Fitting a nanobody to a transport protein particle component

A protein surface that mixes charged and greasy side chains poses a problem: a binder must cover the hydrocarbon without stranding polar groups away from water. The site here, on a transport protein particle component from Wallemia, is such a mixture, spread over helices, a strand and loops.

The target sequence is: MSKSSLNLSRNSASNARSSTSVDNNVAVDSVLNDLLTIELIPTLRTSTEEEMKRDDRDITEESVDEELTKKLKHVGTSIGHTVAERIKQTREPLNDNLEVIKLLCKEIWTFIYGKQLDNLRTNHKGTFVLHDNSYRPLVNLSSSDESASKRMSIFLSIQLGIIQGCLSAFNLSSQVSCDVSALPGCTFQVKLVD

The starting nanobody is: QVQLVESGGGLVQPGGSLRLSCVASGFRVSSSAINWFRQAPGKEREFVAGVSNLINITYYADSVKGRFTVSRDDAKNTVYLQMNSLKPEDTGVYYCKRIFLYSDNSLWGQGTQVTVSS

Predicted starting complex, target first:
């Protein structure tokens, strides 16, 4: 009984050490996800509702969704700015917007996720499309589960902020959006604005 | 006063197409997360596809990927489900549902029947 499993065994052996490393990263990502959804989000919601009451604002499910999404994006902005400032201090100044985007795709992405972005495209007029074939926060999510879509929305809100924050450290203002059509792949569109 | 109303269901042959509509009243679809579910006879409701406007993403169950497309028309306050390459297993009552990201509250529509049969 000849099996291609012998060939797969060689592939498995070469991937075993890599799989162990990836499993450690996946375990860390899982704990971070639980912290965000179980501990941080309910606390943030409560404090946000109290702020809205003090400001005499209407509290509806819709207004809370909007406000919490803005707060999560702002958290991402703070993270991104801090990371980019740290990396910026270890390098020579960058004078070109494309080089800043490349630094984001390579150095900053590696600092945060342990891997580079897989593809960068640009119209050379201030729009950049960044693609990650396996975006780490979404790796273990199932597209068939409604609860996964809520968690995906939370993570991506923070991520959009991280990108904006990174660019702000280089005095670049941006509009950032994302598309998730083939989980766990994720595409980010970055439009630099004046 | 707040409601969702589905329409556009019907009988269609395998391989055919249908476009479902989910019309919202009392709130704006442009600021909402709207999901589509379906329920086959004798089964529980299952997630099909959805759109979230807060971060502008669409997402799909594996069973419908590449065949179904969610879209939105803000002027008509309507979310659409375009269903192509329909199969008998797509048969069921299709519902739209308004969800909130940070709570378990939701609003269901009444449903529209889709039957895929020769």
């Amino acid at each position: 009984m000849s099996k291609s499993s012998l060939n797969l065994s060689r592939n498995s052996a070469s991937n075993a050490r890599s799989s162990t490393s990836v499993d450690n990263n996946v375990a860390v990502d899982s704990v971070l996800n639980d912290l965000l959804t179980i501990e941080l989000i309910p606390t943030l919601r409560t404090s946000t509702e109290e702020e809205m009451k003090r400001d005499d604002r209407d509290i509806t499910e819709e207004s809370v969704d909007e406000e919490l999404t803005k707060k999560l994006k702002h958290v991402g902005t703070s993270i991104g700015h801090t990371v980019a400032e740290r990396i910026k201090q270890t390098r020579e100044p960058l004078n070109d917007n494309l080089e800043v985007i490349k630094l984001l795709c390579k150095e900053i992405w590696t600092f945060i996720y342990g891997k580079q972005l897989d593809n960068l495209r640009t119209n050379h007029k201030g729009t950049f499309v960044l693609h990650d074939n396996s975006y780490r926060p979404l790796v273990n999510l199932s597209s068939s589960d409604e609860s996964a879509s809520k968690r995906m929305s939370i993570f991506l809100s923070i991520q959009l902020g991280i990108i904006q924050g990174c660019l702000s450290a280089f005095n670049l203002s941006s509009q950032v959006s994302c598309d998730v059509s083939a989980l766990p792949g994720c595409t980010f569109q970055v439009k630099l604005v004046d | 006063q707040v409601q969702l109303v589905e329409s556009g269901g019907g009988l269609v042959q395998p391989g055919g197409s249908l476009r479902l509509s989910c019309v919202a009243s009392g709130f704006r679809v442009s600021s909402s997360a709207i999901n589509w579910f379906r329920q086959a006879p004798g089964k529980e409701r299952e997630f099909v596809a959805g759109v979230s406007n807060l971060i502008n993403i669409t997402y799909y169950a594996d069973s419908v990927k590449g065949r179904f497309t969610v879209s939105r028309d803000d002027a008509k306050n309507t979310v659409y489900l375009q269903m192509n390459s329909l199969k008998p297993e797509d048969t069921g009552v299709y519902y739209c549902k308004r969800i909130f990201l940070y709570s378990d509250n939701s609003l269901w529509g009444q449903g529209t029947q889709v039957t895929v049969s020769s």

Numbering runs sequentially along each chain, without an antibody scheme. All structures and outcomes here are computed predictions, with no affinity measurement behind them. Each candidate is compared with the parent, the best design so far. Swapped residues always belong to the nanobody, and the partners they touch belong to the target.

We begin in CDR3 with Y102H. Tyr102 lies against the target's Ile41, Asp65, Leu68, Leu72 and Ile154, and hydrogen bonds to Thr69 and, through its backbone, to Arg45. The candidate ranks worse. It yields no reliable pose, so its contacts are unknown, but a smaller, more polar ring plausibly suits this largely hydrophobic pocket poorly.

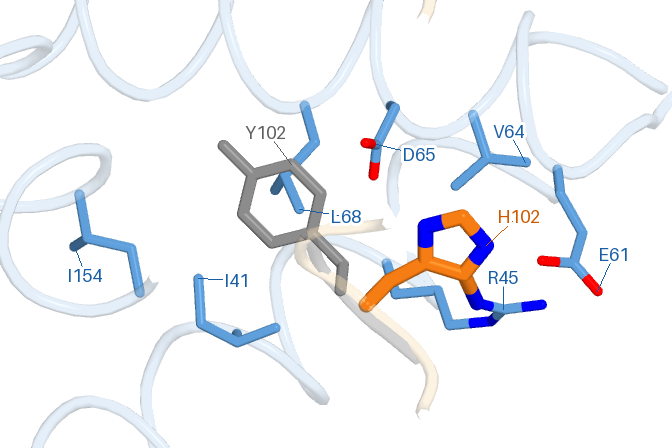
Y102H near Ile41, Arg45, Leu68 and Ile154, with the old side chain gray, the new one orange and target residues blue. Throughout, dashed lines are the polar contacts of just the one model drawn; the text goes by what most predictions agree on, which may be fewer bonds.

S52N+I55V changes CDR2, where Ser52 grazes Ser153 and Ile55 rests on Ser153, Leu156, Ser157 and Leu160. The calculation strongly favors the pair, which becomes the parent. Asn52 hydrogen bonds to Ser153, while Val55 makes only light contacts. The nanobody's Asn56 and Thr58 gain backbone hydrogen bonds with the backbone of target Cys178. The loop may now settle better along the target's strand, though neither swap can be credited alone.

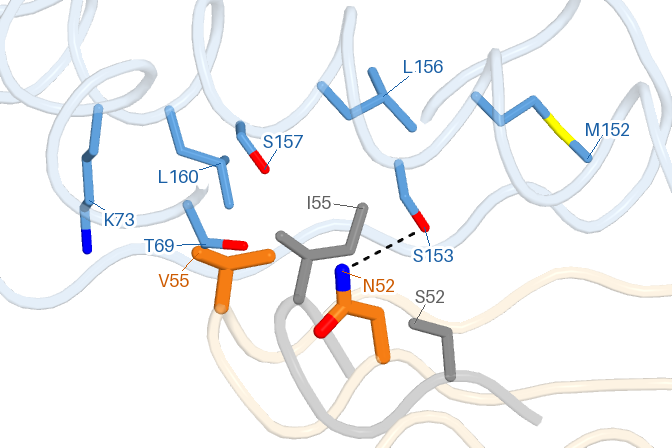
S52N+I55V with target Ser153, Leu156, Ser157 and Leu160.

In L101F, the outgoing CDR3 leucine touches Asp65 and hydrogen bonds to it through the backbone. The swap is predicted to be very harmful. Phe101 keeps that bond and meets Lys150 and Ser153, but the nanobody's Asn56 loses its pairing with target Cys178. The bulkier ring may push CDR2 out of place.

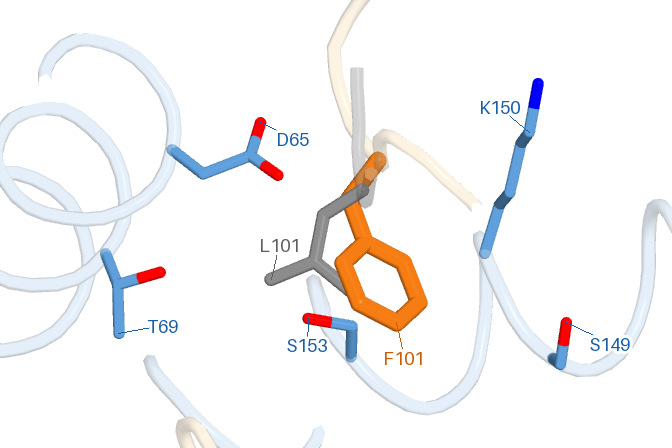
L101F with target Asp65, Lys150 and Ser153.

Y102F removes the hydroxyl from the pocket tyrosine, which hydrogen bonds to Thr69 amid Ile41, Leu68 and Ile154. This candidate ranks better and is carried forward. Phe102 gives up Thr69, Val64 and Leu72, but keeps those three hydrophobic neighbors and adds a backbone hydrogen bond to Asp65. Burying the hydroxyl probably costs more than its hydrogen bond repays.

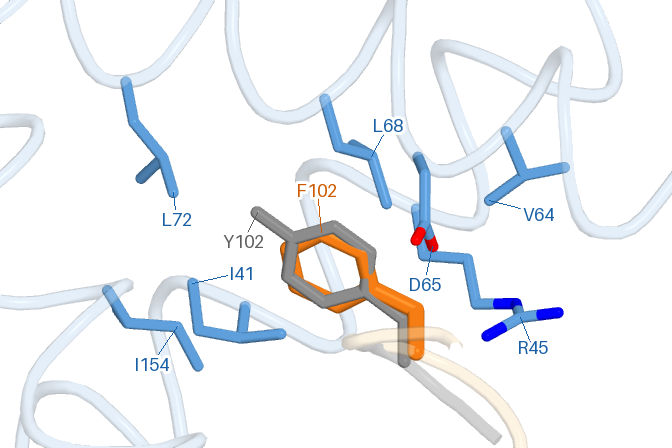
Y102F with target Ile41, Asp65, Leu68 and Ile154.

L101F+F102L exchanges two neighbors: Leu101, now against Lys150 and Ser153, and Phe102 in its pocket. The combination is predicted to destabilize the complex greatly. Phe101 touches Asp65, Thr69 and Ser153, while Leu102 loses Ile41, Ile154 and the backbone bonds to Arg45 and Asp65. The pocket seems underfilled, but L101F is already costly alone in an earlier parent.

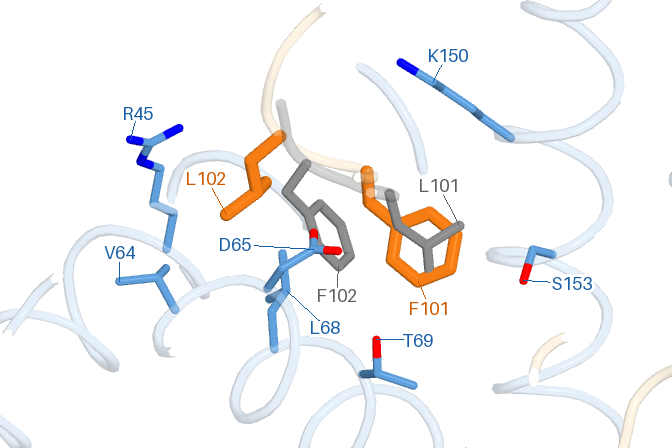
L101F+F102L with target Arg45, Asp65, Leu68 and Ser153.

L54A+F100L trims two residues lying over an acidic helix. Leu54 of CDR2 covers Asp65, Glu66 and Thr69, and Phe100 of CDR3 covers Glu61, Glu62 and Asp65. The calculation disfavors the pair. Ala54 only brushes Thr69, Leu100 misses Glu62, and the nanobody's Asn52 loses target Ser153. Even acidic side chains have hydrocarbon stems to lean on, and covering less of them may explain the result.

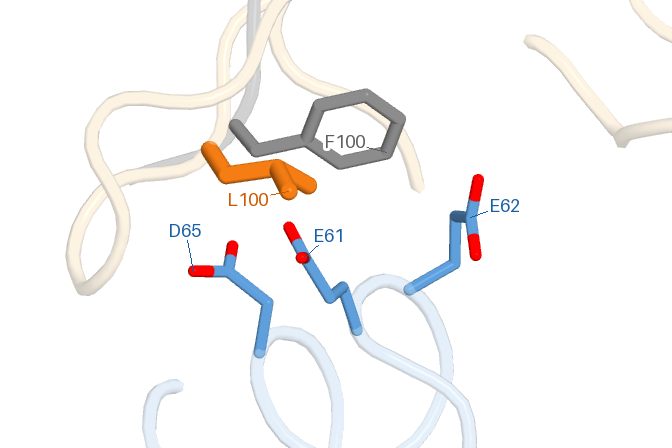
F100L with target Glu61, Glu62 and Asp65.

I57V shortens a CDR2 isoleucine that touches Ser153, Leu156 and Leu160. The swap is predicted to be harmless, ranking about level, and the parent stays. Val57 retains only Leu156, which suggests that a compact hydrophobic group reaching this leucine is enough.

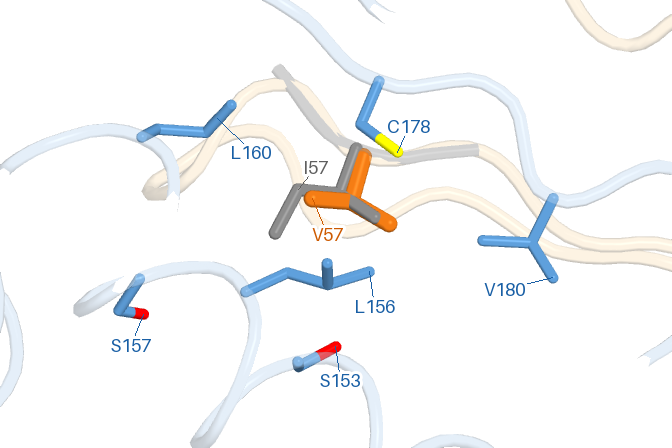
I57V with target Ser153, Leu156 and Leu160.

F27Y+F100G alters Phe27 of CDR1, which has no lasting target contact, and Phe100, which spans Glu61, Glu62 and Asp65. The candidate ranks far worse. Tyr27 reaches Glu62, but Gly100 keeps only the backbone hydrogen bond to Lys150. Lost packing and a floppier CDR3 are likely causes, although the swaps are not separated.

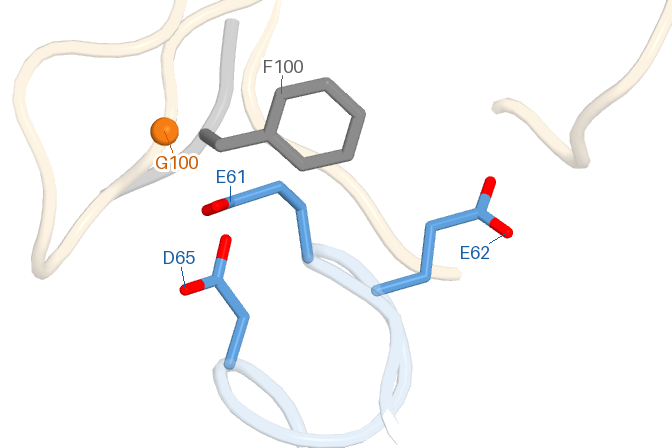
F100G with target Glu61, Glu62 and Asp65.

I57V+T58I again shortens Ile57, beside Leu156 and Leu160, and also replaces Thr58, which hydrogen bonds to Asp179 and pairs backbones with Cys178 and Val180. The change is predicted to be harmful. Ile58 preserves the pairing but has no hydroxyl for Asp179. Since I57V alone is neutral, that missing bond is the likely cost.

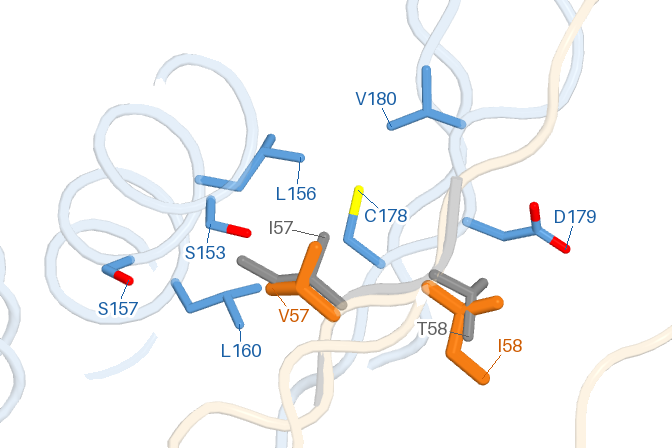
I57V+T58I with target Leu156, Cys178, Asp179 and Val180.

I57V+F102K combines the same shortening near Leu156 with a lysine in place of the ring that touches Ile41, Leu68 and Ile154. It is strongly disfavored by the calculation. Lys102 abandons those partners and lies against the positively charged Arg45. With Val57 tolerated alone, charge repulsion and an emptied pocket probably account for the drop.

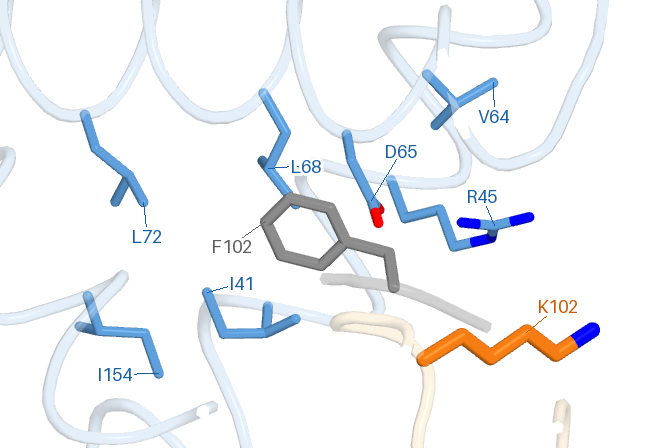
F102K with target Ile41, Arg45, Leu68 and Ile154.

In N56S+R98T, Asn56 of CDR2 starts against Ser177, its backbone paired with Cys178, and Arg98 of CDR3 forms a salt bridge with Glu62. The pair is predicted to be severely destabilizing. Ser56 reproduces the asparagine's contacts, whereas Thr98 finds no stable partner. Suspicion falls on the lost salt bridge, though neither swap is tested singly.

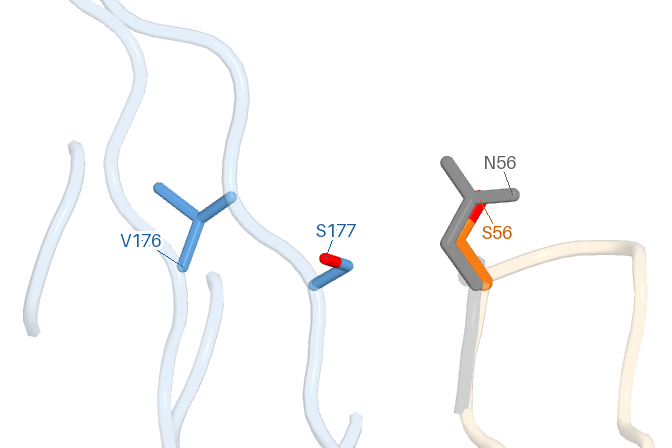
N56S with target Val176 and Ser177.

S31D+Y59R introduces charges at Ser31 of CDR1, which skims Glu66, and Tyr59 of CDR2, which rests on Ser149 and Met152. This candidate ranks much worse. Asp31 makes no steady contact. Arg59 hydrogen bonds to Ser149 and touches Met152 and Val180, while the nanobody's Asn52 loses target Ser153. An acid near the acidic helix, or a charge against hydrophobic neighbors, could be responsible.

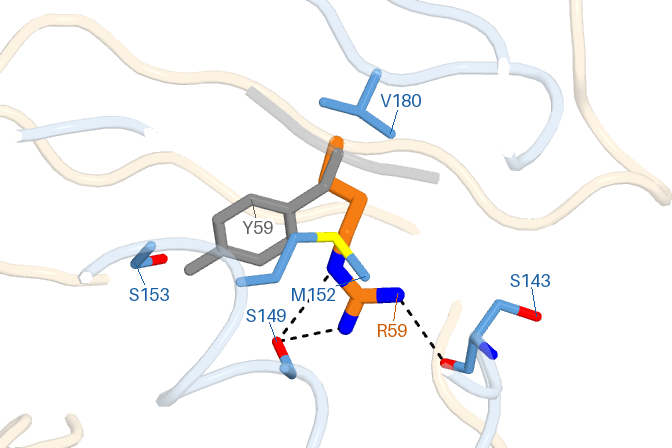
Y59R with target Ser149, Met152 and Val180.

F100N puts a small amide in place of the ring over Glu61, Glu62 and Asp65. The calculation disfavors it heavily. Asn100 keeps Glu61 and the backbone bond to Lys150, but the salt bridge from the nanobody's Arg98 to target Glu62 disappears, as does the backbone bond from Phe102 to target Asp65. This single swap suggests that the ring both covers the helix and steadies its CDR3 neighbors.

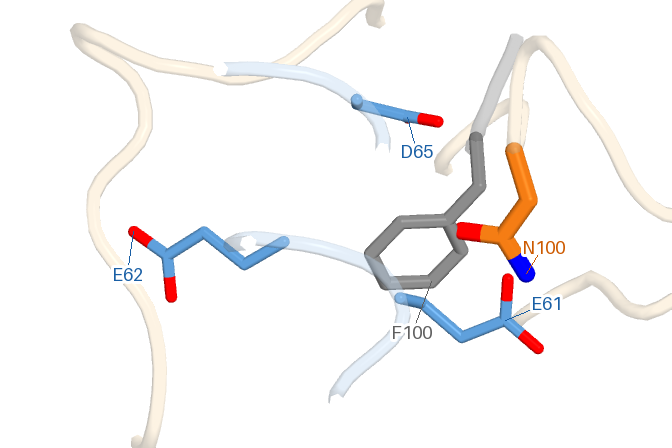
F100N with target Glu61, Glu62 and Asp65.

I57W+F102L enlarges Ile57, which sits on Ser153, Leu156 and Leu160, and shrinks Phe102, among Ile41, Leu68 and Ile154. The predicted harm is large. The nanobody shifts its pose, Trp57 lies against Met152, Val180 and Leu183 instead, and Leu102 loses Ile154. Tryptophan may be too big for the original seat, but leucine's share of the damage is unknown.

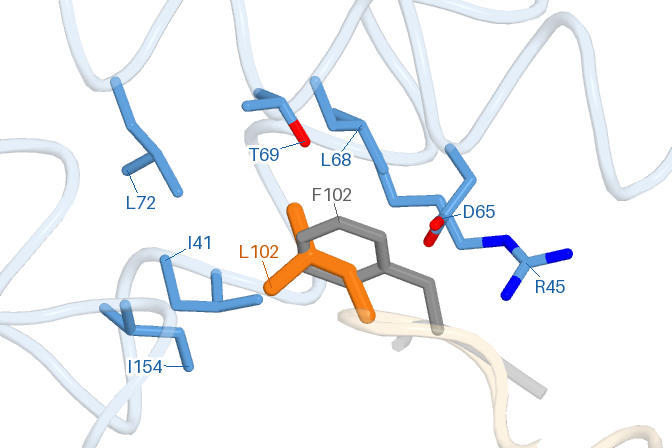
F102L with target Ile41, Leu68 and Ile154.

L101D+N105H replaces two CDR3 residues: Leu101, against Lys150 and Ser153, and Asn105, hydrogen bonded to Glu61. The candidate ranks far below the parent. Asp101 hydrogen bonds to Ser153 but sits near the like charge of Asp65, and His105 touches Glu61 without the hydrogen bond. Either defect could matter.

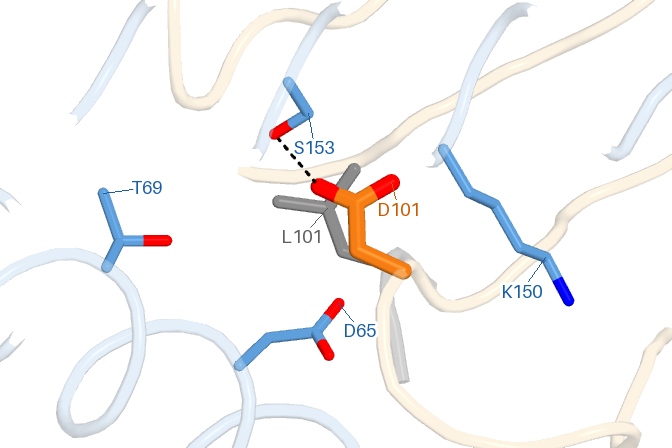
L101D with target Asp65, Lys150 and Ser153.

A33M+N56P changes Ala33 of CDR1, which has no consistent contact, and Asn56, which touches Ser177 and pairs with Cys178. The pair is predicted to stabilize the complex and becomes the parent. Met33 reaches Ser149 and Lys150, Pro56 keeps the asparagine's contacts, and the nanobody's Val55 gains a backbone hydrogen bond to target Lys73. Methionine may fill a gap while proline stiffens CDR2, but their contributions cannot be separated.

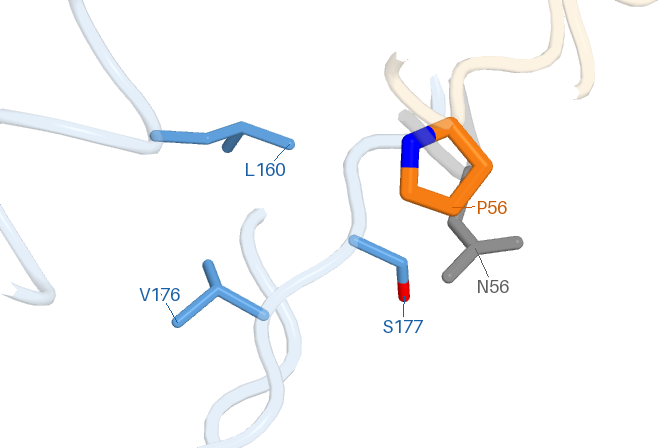
N56P with target Leu160, Val176 and Ser177.

The best design overall carries A33M+S52N+I55V+N56P+Y102F. It ranks far better than the start, and its interface is predicted with confidence.

Its sequence is: QVQLVESGGGLVQPGGSLRLSCVASGFRVSSSMINWFRQAPGKEREFVAGVNNLVPITYYADSVKGRFTVSRDDAKNTVYLQMNSLKPEDTGVYYCKRIFLFSDNSLWGQGTQVTVSS

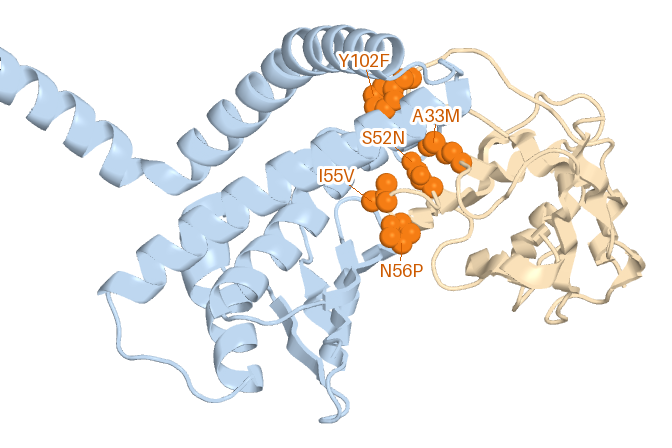
The final complex, with the target pale blue, the nanobody pale orange and side chains that differ from the start as orange spheres.

What, then, does this target want? In CDR3, the predictions favor a nonpolar aromatic ring at position 102, filling the pocket of target Ile41, Leu68 and Ile154, and another at 100, covering target Glu61, Glu62 and Asp65. Between them, leucine is preferred to phenylalanine at 101. Paired swaps suggest keeping the nanobody's Arg98 opposite target Glu62 and its Asn105 opposite target Glu61.

In CDR2, the predictions favor backbone pairing with target Cys178 and Val180, a compact hydrophobic residue at 57 against target Leu156, and a threonine hydroxyl at 58 for target Asp179. The nanobody's Asn52 with Val55, and Met33 with Pro56, are favored as pairs. The changes to avoid are histidine or lysine at 102, a small side chain at 100 and extra bulk at 101, and probably also tryptophan at 57 or an acid beside the target's acidic helix.